The target is a DUF424 domain-containing protein from an unclassified member of the Diapherotrites, and the sequence used may be a single domain of it. The site is a group of strands bordered by a loop and short stretches of helix, with aliphatic and aromatic side chains lying among polar ones.

The target sequence: MFYKIHSIQQQKVLAVCDKELSGKILDEEIGFKVKPEFYGTELISEEELKKKIKEVNSANFVGKKCVKIALNKKIVLKENIIKIKDVPHIQIYFIEVLEENK

The starting binder, a 125-residue nanobody: DVQLVESGGGSVQAGGSLRLSCAASGKTSSIFTMGWFRQAPGKEREGVAAGNIILGDTYYADSVKGRFTVSLDNAENTVYLQMNSLKPEDTALYYCAASRNAGPIGLRRRLFNYWGQGTQVTVSS

Residues are numbered sequentially along each chain, not by an antibody scheme. Every structure and effect here comes from comparing computed models, and nothing is measured. Each variant is built on the baseline, the best design up to that point.

The first variant has phenylalanine in place of Arg100 in CDR3, where the arginine lies against target Tyr93 and hydrogen-bonds to it through the backbone. The predicted effect on binding is favorable, and this becomes the baseline. The ring rests on target Gln91, while binder Ser29 gains a backbone hydrogen bond to target Gln11 and binder Leu111 reaches target Phe32. A neutral ring may suit this strand surface better than a flexible cation.

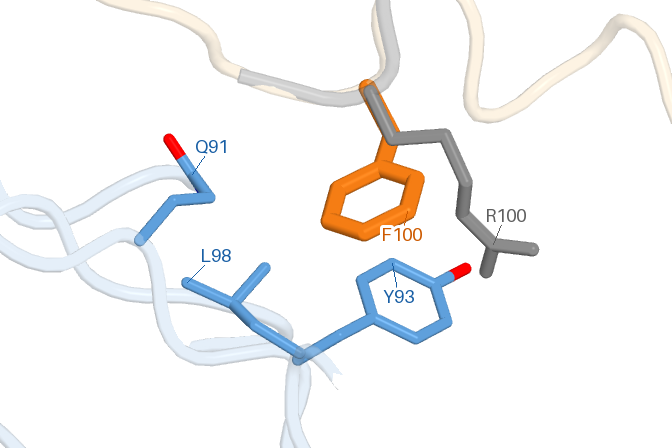
Phenylalanine in place of Arg100 near target Gln91, Tyr93 and Leu98, with the old side chain gray, the new one orange and target residues blue. The close-ups each come from a single predicted structure, whose polar contacts are dashed; the description keeps to bonds found in a majority of the models.

Consider methionine in place of Ile54, a CDR2 residue touching target His6, Ile8 and Phe38. Predicted affinity is lowered, so isoleucine stays. Methionine keeps those neighbors and adds target Val13, but binder Ile105 and Leu111 both leave target Phe32. The cost may lie in that distant packing.

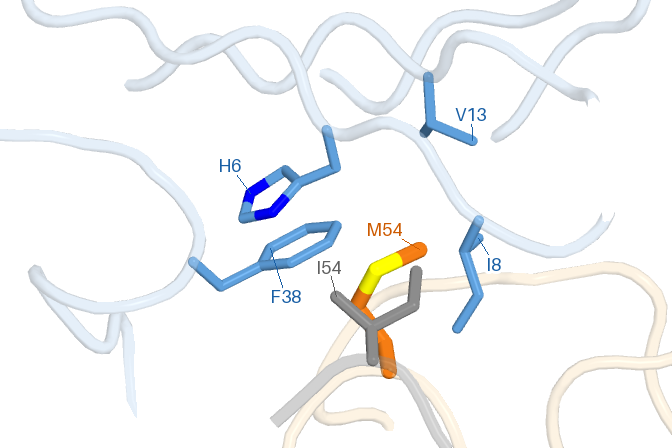
Methionine in place of Ile54, with target His6, Ile8, Val13 and Phe38.

The next variant combines tyrosine in place of Phe32, tyrosine in place of Ile105 and isoleucine in place of Arg108. In the baseline, binder Phe32 touches target Ile8 and Val13, and Ile105 touches target Phe32. Arg108 lies along target Ile30 and Ile84 and bonds to the Lys83 backbone. The set is predicted to be neutral for binding and is not kept. The pose shifts, with Tyr32 hydrogen-bonding to target Gln11 and Ser58, and Tyr105 to target Tyr39 and Asn60. Ile108 sits on target Ile30 and Phe32, and binder Leu107 loses its backbone bond to Ile30. Gains and losses seem to cancel.

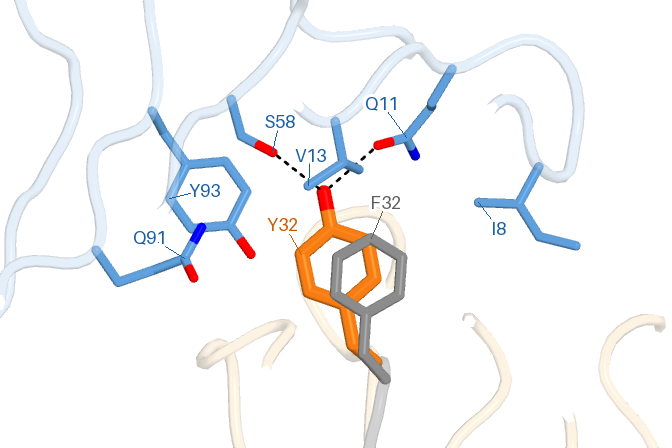
Tyrosine in place of binder Phe32, with target Ile8, Gln11, Val13, Ser58, Gln91 and Tyr93.

Within CDR3, another variant puts asparagine in place of Pro104, isoleucine in place of Arg110 and alanine in place of Leu111. The proline nestles against target Lys35, Phe38 and Tyr39, the arginine grazes target Ile82, and the leucine covers target Phe32 and Ile82. Modelled binding trails the baseline, which stands. Asn104 turns toward target Gly31 and Phe32, while Ile110 and Ala111 scarcely reach the target. Lost hydrophobic cover is a plausible cause, though it cannot be assigned to one replacement.

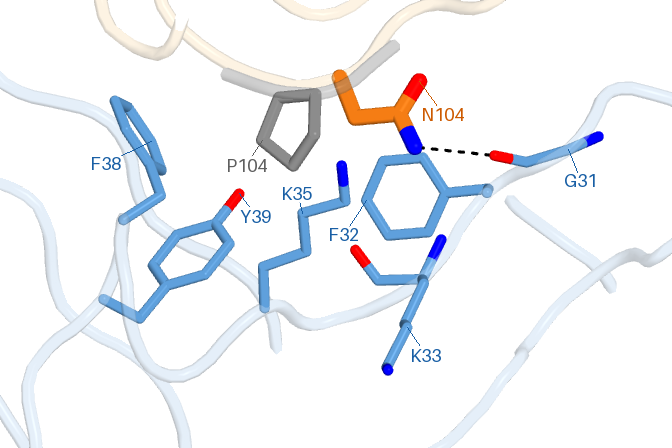
Asparagine in place of Pro104, with target Gly31, Phe32, Lys33, Lys35, Phe38 and Tyr39.

Now take glutamine in place of Ala102, which touches target Val13 and Phe38 and makes a backbone hydrogen bond to target Gln91. The predicted consequence is stronger binding, and glutamine is carried forward. It keeps the backbone bond, packs against target Val13, Gln91 and Tyr93, and adds hydrogen bonds to target Ser58 and Gln91. The amide probably satisfies polar groups that a methyl cannot, outweighing some lost CDR1 contacts.

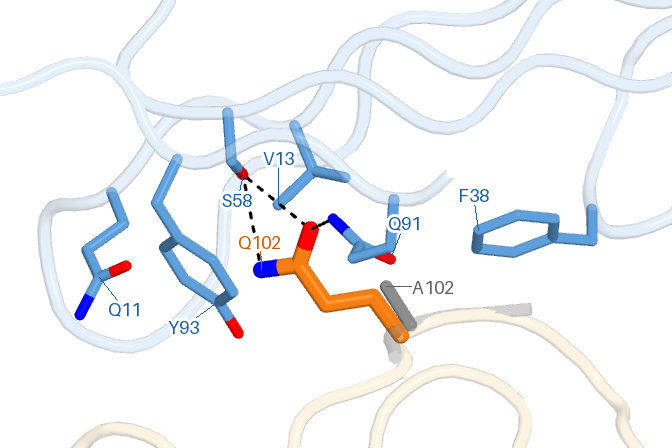
Glutamine in place of Ala102, with target Gln11, Val13, Phe38, Ser58, Gln91 and Tyr93.

Methionine in place of Ile54 returns on this new baseline, where the isoleucine still touches target His6, Ile8 and Phe38. Computed binding is essentially unaffected, and isoleucine remains. Methionine again adds target Val13, while binder Phe100 gains contacts around target Glu79 and binder Arg108 leaves target Ile84. The same local change gives a different result, which suggests that the rest of the interface decides.

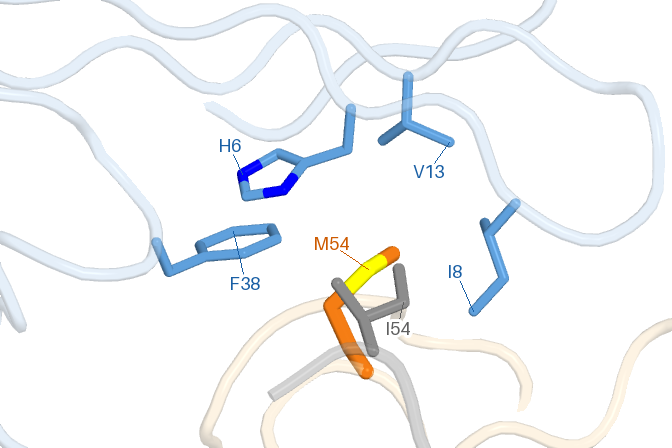
Methionine in place of Ile54 in the Gln102 background, with target His6, Ile8, Val13 and Phe38.

A further variant has arginine in place of Ser30, methionine in place of Ile54 and tyrosine in place of Arg108. Ser30 only brushes target Tyr93, Ile54 sits as before, and Arg108 touches target Ile30 and Ile84 and bonds to the Lys83 backbone. The prediction is favorable, and all three enter the baseline. Arg30 lies along target Tyr93 and Val97 and forms a salt bridge with target Glu100. Met54 adds target Val13, and Tyr108 keeps the arginine's contacts while also covering target Ile82. Since methionine alone was neutral, the charge pair and the ring are the likelier contributors, but neither is isolated.

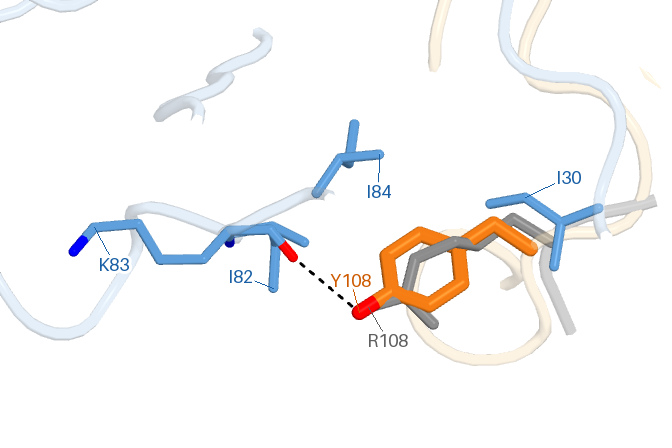
Tyrosine in place of Arg108, with target Ile30, Ile82, Lys83 and Ile84.

Consider proline in place of Leu107, whose backbone hydrogen-bonds to that of target Ile30. Predicted affinity falls, and leucine is retained. Proline still touches Ile30, but the bond is gone and binder Tyr108 leaves target Ile82. Proline has no amide hydrogen and restricts the chain, either of which could spoil this pairing.

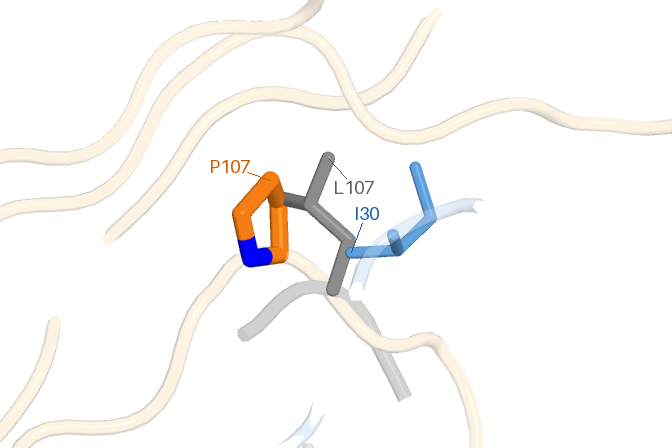
Proline in place of Leu107, beside target Ile30.

With valine in place of Pro104, the residue exchanged is one that rests on target Lys35 and Phe38. This is predicted to be strongly detrimental, and the baseline holds. Valine lies against target Phe32 and His89 instead, and binder Ile105 loses its hold on that phenylalanine. Asparagine moved in much the same way, so proline probably sets the turn that positions its neighbor.

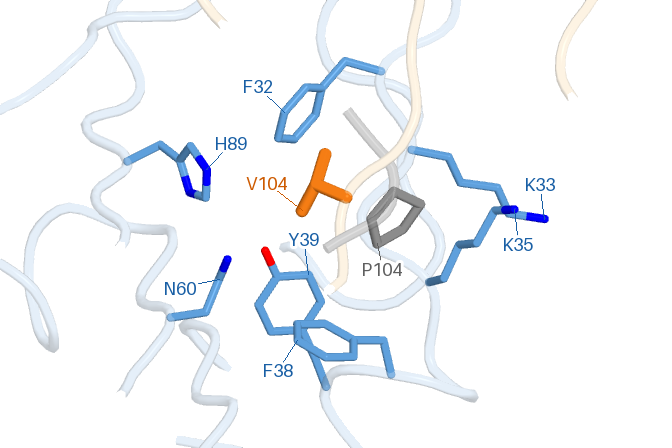
Valine in place of Pro104, with target Phe32, Lys33, Lys35, Phe38, Tyr39, Asn60 and His89.

Next come leucine in place of Tyr108, asparagine in place of Arg110 and tryptophan in place of Leu111. Tyr108 spans target Ile30, Ile82 and Ile84 and bonds to the Lys83 backbone, Arg110 grazes target Ile82, and Leu111 touches target Phe32, Ile82 and His89. Modelled binding falls far behind the baseline, and none is kept. Leu108 retains only Ile30, Asn110 remains marginal, and Trp111 adds Ile84, while binder Tyr59 comes away from the target loop. The larger ring at 111 apparently fails to make up for those losses.

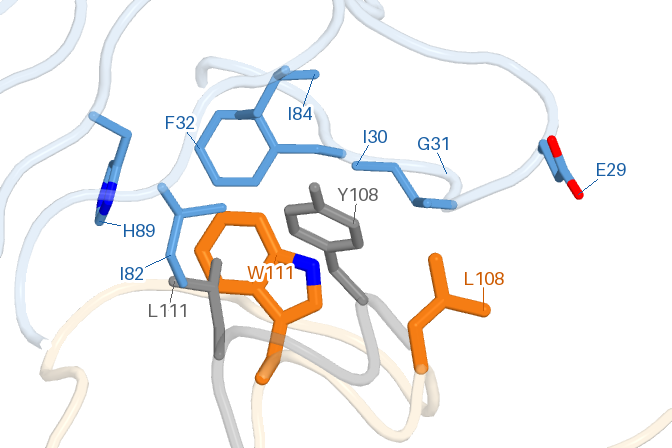
Tryptophan in place of Leu111 and leucine in place of Tyr108, with target Glu29, Ile30, Gly31, Phe32, Ile82, Ile84 and His89.

Glycine in place of Ile105 removes a side chain that leans on target Phe32. The expected consequence is much weaker binding, so isoleucine stays. Glycine hardly meets target Ile30 or Phe32, and binder Tyr59 loses target Glu28 and Ile30. Uncovering the aromatic ring and loosening CDR3 could both contribute.

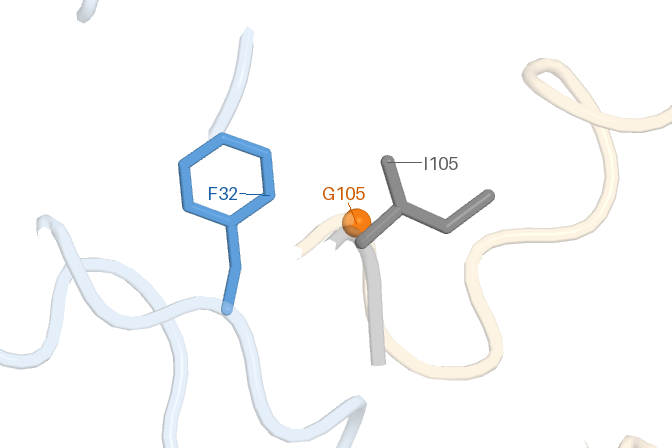
Glycine in place of Ile105, beside target Phe32.

Another variant has leucine in place of Tyr59, which hydrogen-bonds to the backbone of target Glu28 and lies over target Ile30 and Gly31. Predicted binding suffers, and tyrosine is retained. Leucine reaches only Gly31, and binder Tyr108 loses its bond to target Lys83. The loop seems to call for tyrosine's length and hydroxyl.

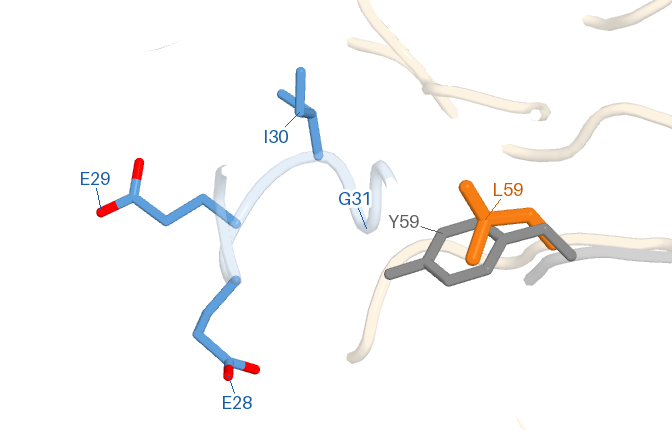
Leucine in place of Tyr59, with target Glu28, Glu29, Ile30 and Gly31.

Phenylalanine in place of Leu55 alters a residue that sits against target Glu37 and Phe38. The computed verdict is unfavorable, leaving the baseline unchanged. The ring keeps only Phe38, and hydrogen bonds from binder Tyr59 to target Glu28 and binder Gln102 to target Tyr93 disappear. A flat, bulkier group may fit this helix less well and nudge the binder.

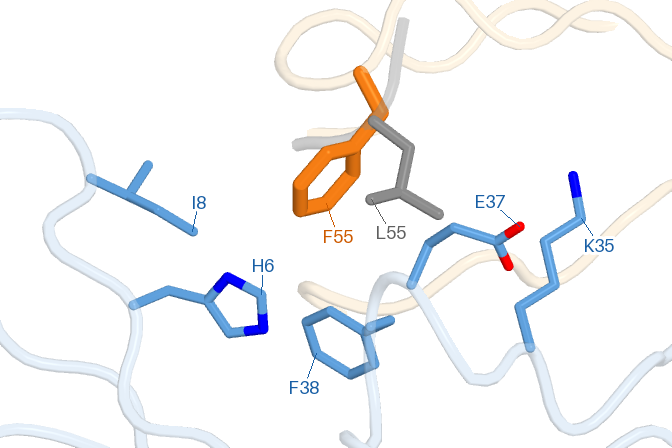
Phenylalanine in place of Leu55, with target His6, Ile8, Lys35, Glu37 and Phe38.

Consider together methionine in place of Arg30, leucine in place of Phe32 and glutamate in place of Asp57. Arg30 touches target Tyr93 and Val97 and pairs with Glu100, binder Phe32 touches target Ile8, and Asp57 pairs with target Lys35. Predicted affinity is greatly lowered, and the set is dropped. Leu32 and Glu57 preserve their predecessors' contacts, but Met30 holds only Tyr93, the pose shifts, and binder Tyr59 leaves the target loop. The missing salt bridge to Glu100 is a reasonable suspect, though not tested alone.

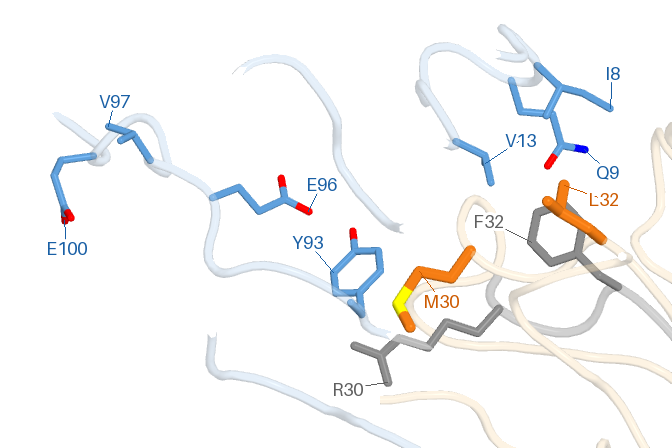
Methionine in place of Arg30 and leucine in place of binder Phe32, with target Ile8, Gln9, Val13, Tyr93, Glu96, Val97 and Glu100.

Then there is proline in place of Met54, which fills the space among target His6, Ile8, Val13 and Phe38. It is predicted to be detrimental, so methionine stays. Proline touches only Ile8, and is probably too short to cover a patch that both isoleucine and methionine reach across.

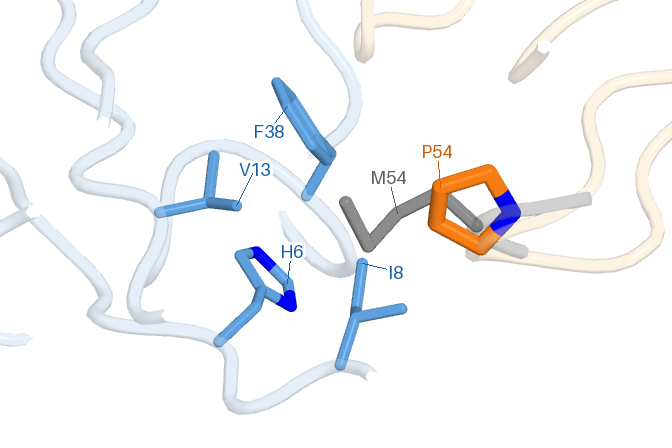
Proline in place of Met54, with target His6, Ile8, Val13 and Phe38.

Another combination is phenylalanine in place of Leu55, tyrosine in place of Phe100 and lysine in place of Leu107. Leu55 touches target Glu37 and Phe38, and Leu107 pairs with the backbone of target Ile30. Phe100 by now rests on target Gln91 and Tyr93, with a backbone bond to the latter. Modelled binding trails the baseline by a wide margin, and none is adopted. Phe55 again loses Glu37, Tyr100 keeps only Gln91, and Lys107 touches Ile30 without the bond. Phe55 alone cost less, so the lost backbone bonds may add to the penalty.

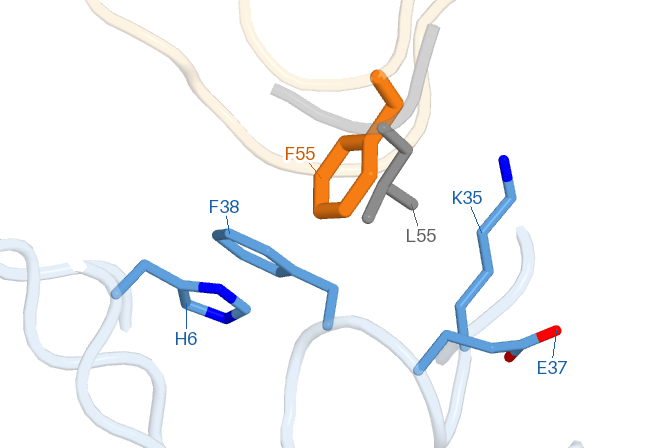
Phenylalanine in place of Leu55 within the combined variant, with target His6, Lys35, Glu37 and Phe38.

The next variant carries histidine in place of Arg30, arginine in place of Tyr59 and glutamate in place of Asn101. Arg30 runs past target Tyr93 and Val97 to Glu100, Tyr59 holds the target loop from Glu28 to Gly31, and Asn101 hydrogen-bonds to target Asn60 and His89. The predicted consequence is greatly weakened binding, and the baseline stands. His30 contacts only Tyr93 and Arg59 only Gly31, while Glu101 keeps the asparagine's partners. The lost contacts point toward positions 30 and 59, although the new charge at 101 may also cost something.

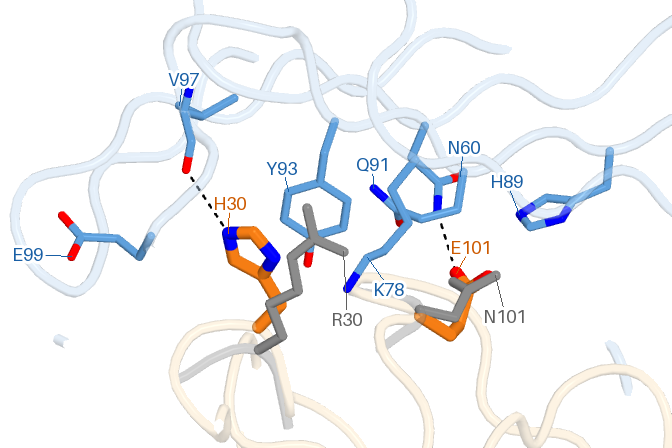
Histidine in place of Arg30 and glutamate in place of Asn101, with target Asn60, Lys78, His89, Gln91, Tyr93, Val97 and Glu99.

Take histidine in place of Asp57, proline in place of Asn101 and valine in place of Gly106. Asp57 pairs with target Lys35, Asn101 bonds to target Asn60 and His89, and Gly106 skims target Ile30 and Gly31. Predicted binding suffers badly, and the variant is set aside. The model cannot place this binder reliably, so there are no new contacts to interpret. Lost polar partners and a constrained CDR3 are possible causes.

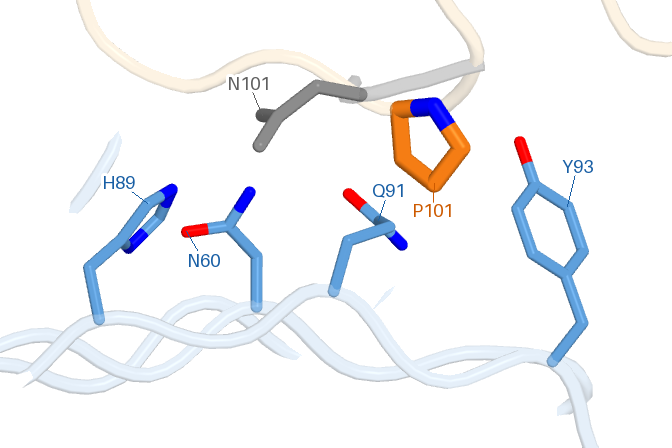
Proline in place of Asn101, with the variant laid onto the baseline pose near target Asn60, His89, Gln91 and Tyr93.

Another variant has serine in place of Arg30, serine in place of Asn101 and alanine in place of Gln102. These exchange the arginine paired with target Glu100, the asparagine bonded to target Asn60 and His89, and the glutamine bonded to target Ser58, Gln91 and Tyr93. The prediction is strongly unfavorable, and the baseline is kept. Ser30 touches only Tyr93, Ser101 trades His89 for Gln91, and Ala102 returns to target Val13 and Phe38 with no hydrogen bonds. Shorter side chains appear to dismantle the polar network, consistent with the earlier gain from glutamine alone.

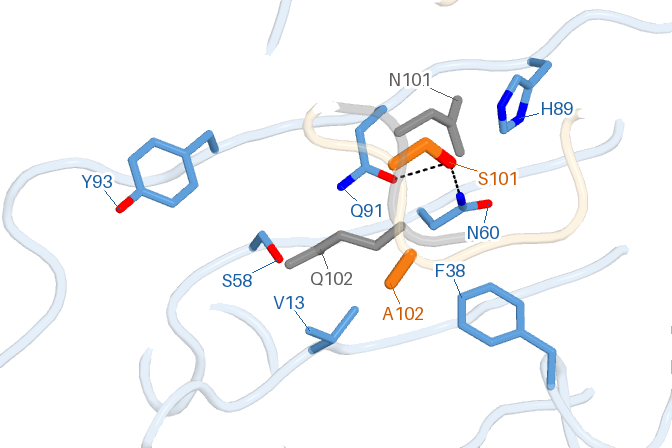
Alanine in place of Gln102 and serine in place of Asn101, with target Val13, Phe38, Ser58, Asn60, His89, Gln91 and Tyr93.

The best design is therefore the seventh variant, carrying Arg30, Met54, Phe100, Gln102 and Tyr108. Its interface is modelled with confidence, and it is predicted to bind far better than the starting nanobody.

Its sequence: DVQLVESGGGSVQAGGSLRLSCAASGKTSRIFTMGWFRQAPGKEREGVAAGNIMLGDTYYADSVKGRFTVSLDNAENTVYLQMNSLKPEDTALYYCAASFNQGPIGLYRRLFNYWGQGTQVTVSS

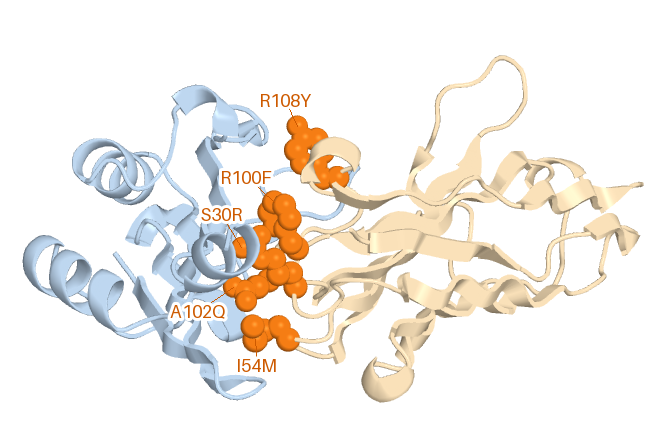
The whole final complex, with the target pale blue, the binder pale orange and side chains that differ from the start as orange spheres.

The predictions favor a binder that meets the target's polar strand residues with neutral amides, using Gln102 for target Ser58, Gln91 and Tyr93 and Asn101 for target Asn60 and His89, with the ring of Phe100 alongside. Around this center they favor hydrophobic cover: isoleucine or methionine at 54 and leucine at 55 against target Phe38, Ile105 and Leu111 against target Phe32, and Tyr108 across target Ile30, Ile82 and Ile84. Binder Tyr59 and the backbone of Leu107 hold the target loop, with Pro104 apparently shaping CDR3. At the edges, binder Arg30 pairs with target Glu100 and Asp57 with target Lys35, though the support for both charges, and for positions 101, 108 and 111, comes only from combined replacements.

The models argue against replacing Pro104, stripping the side chain from 105, shortening 59 or 102, putting proline at 54 or 107, and putting phenylalanine at 55. A contact gained in one place is not enough to expect tighter binding when packing or hydrogen bonds are lost elsewhere.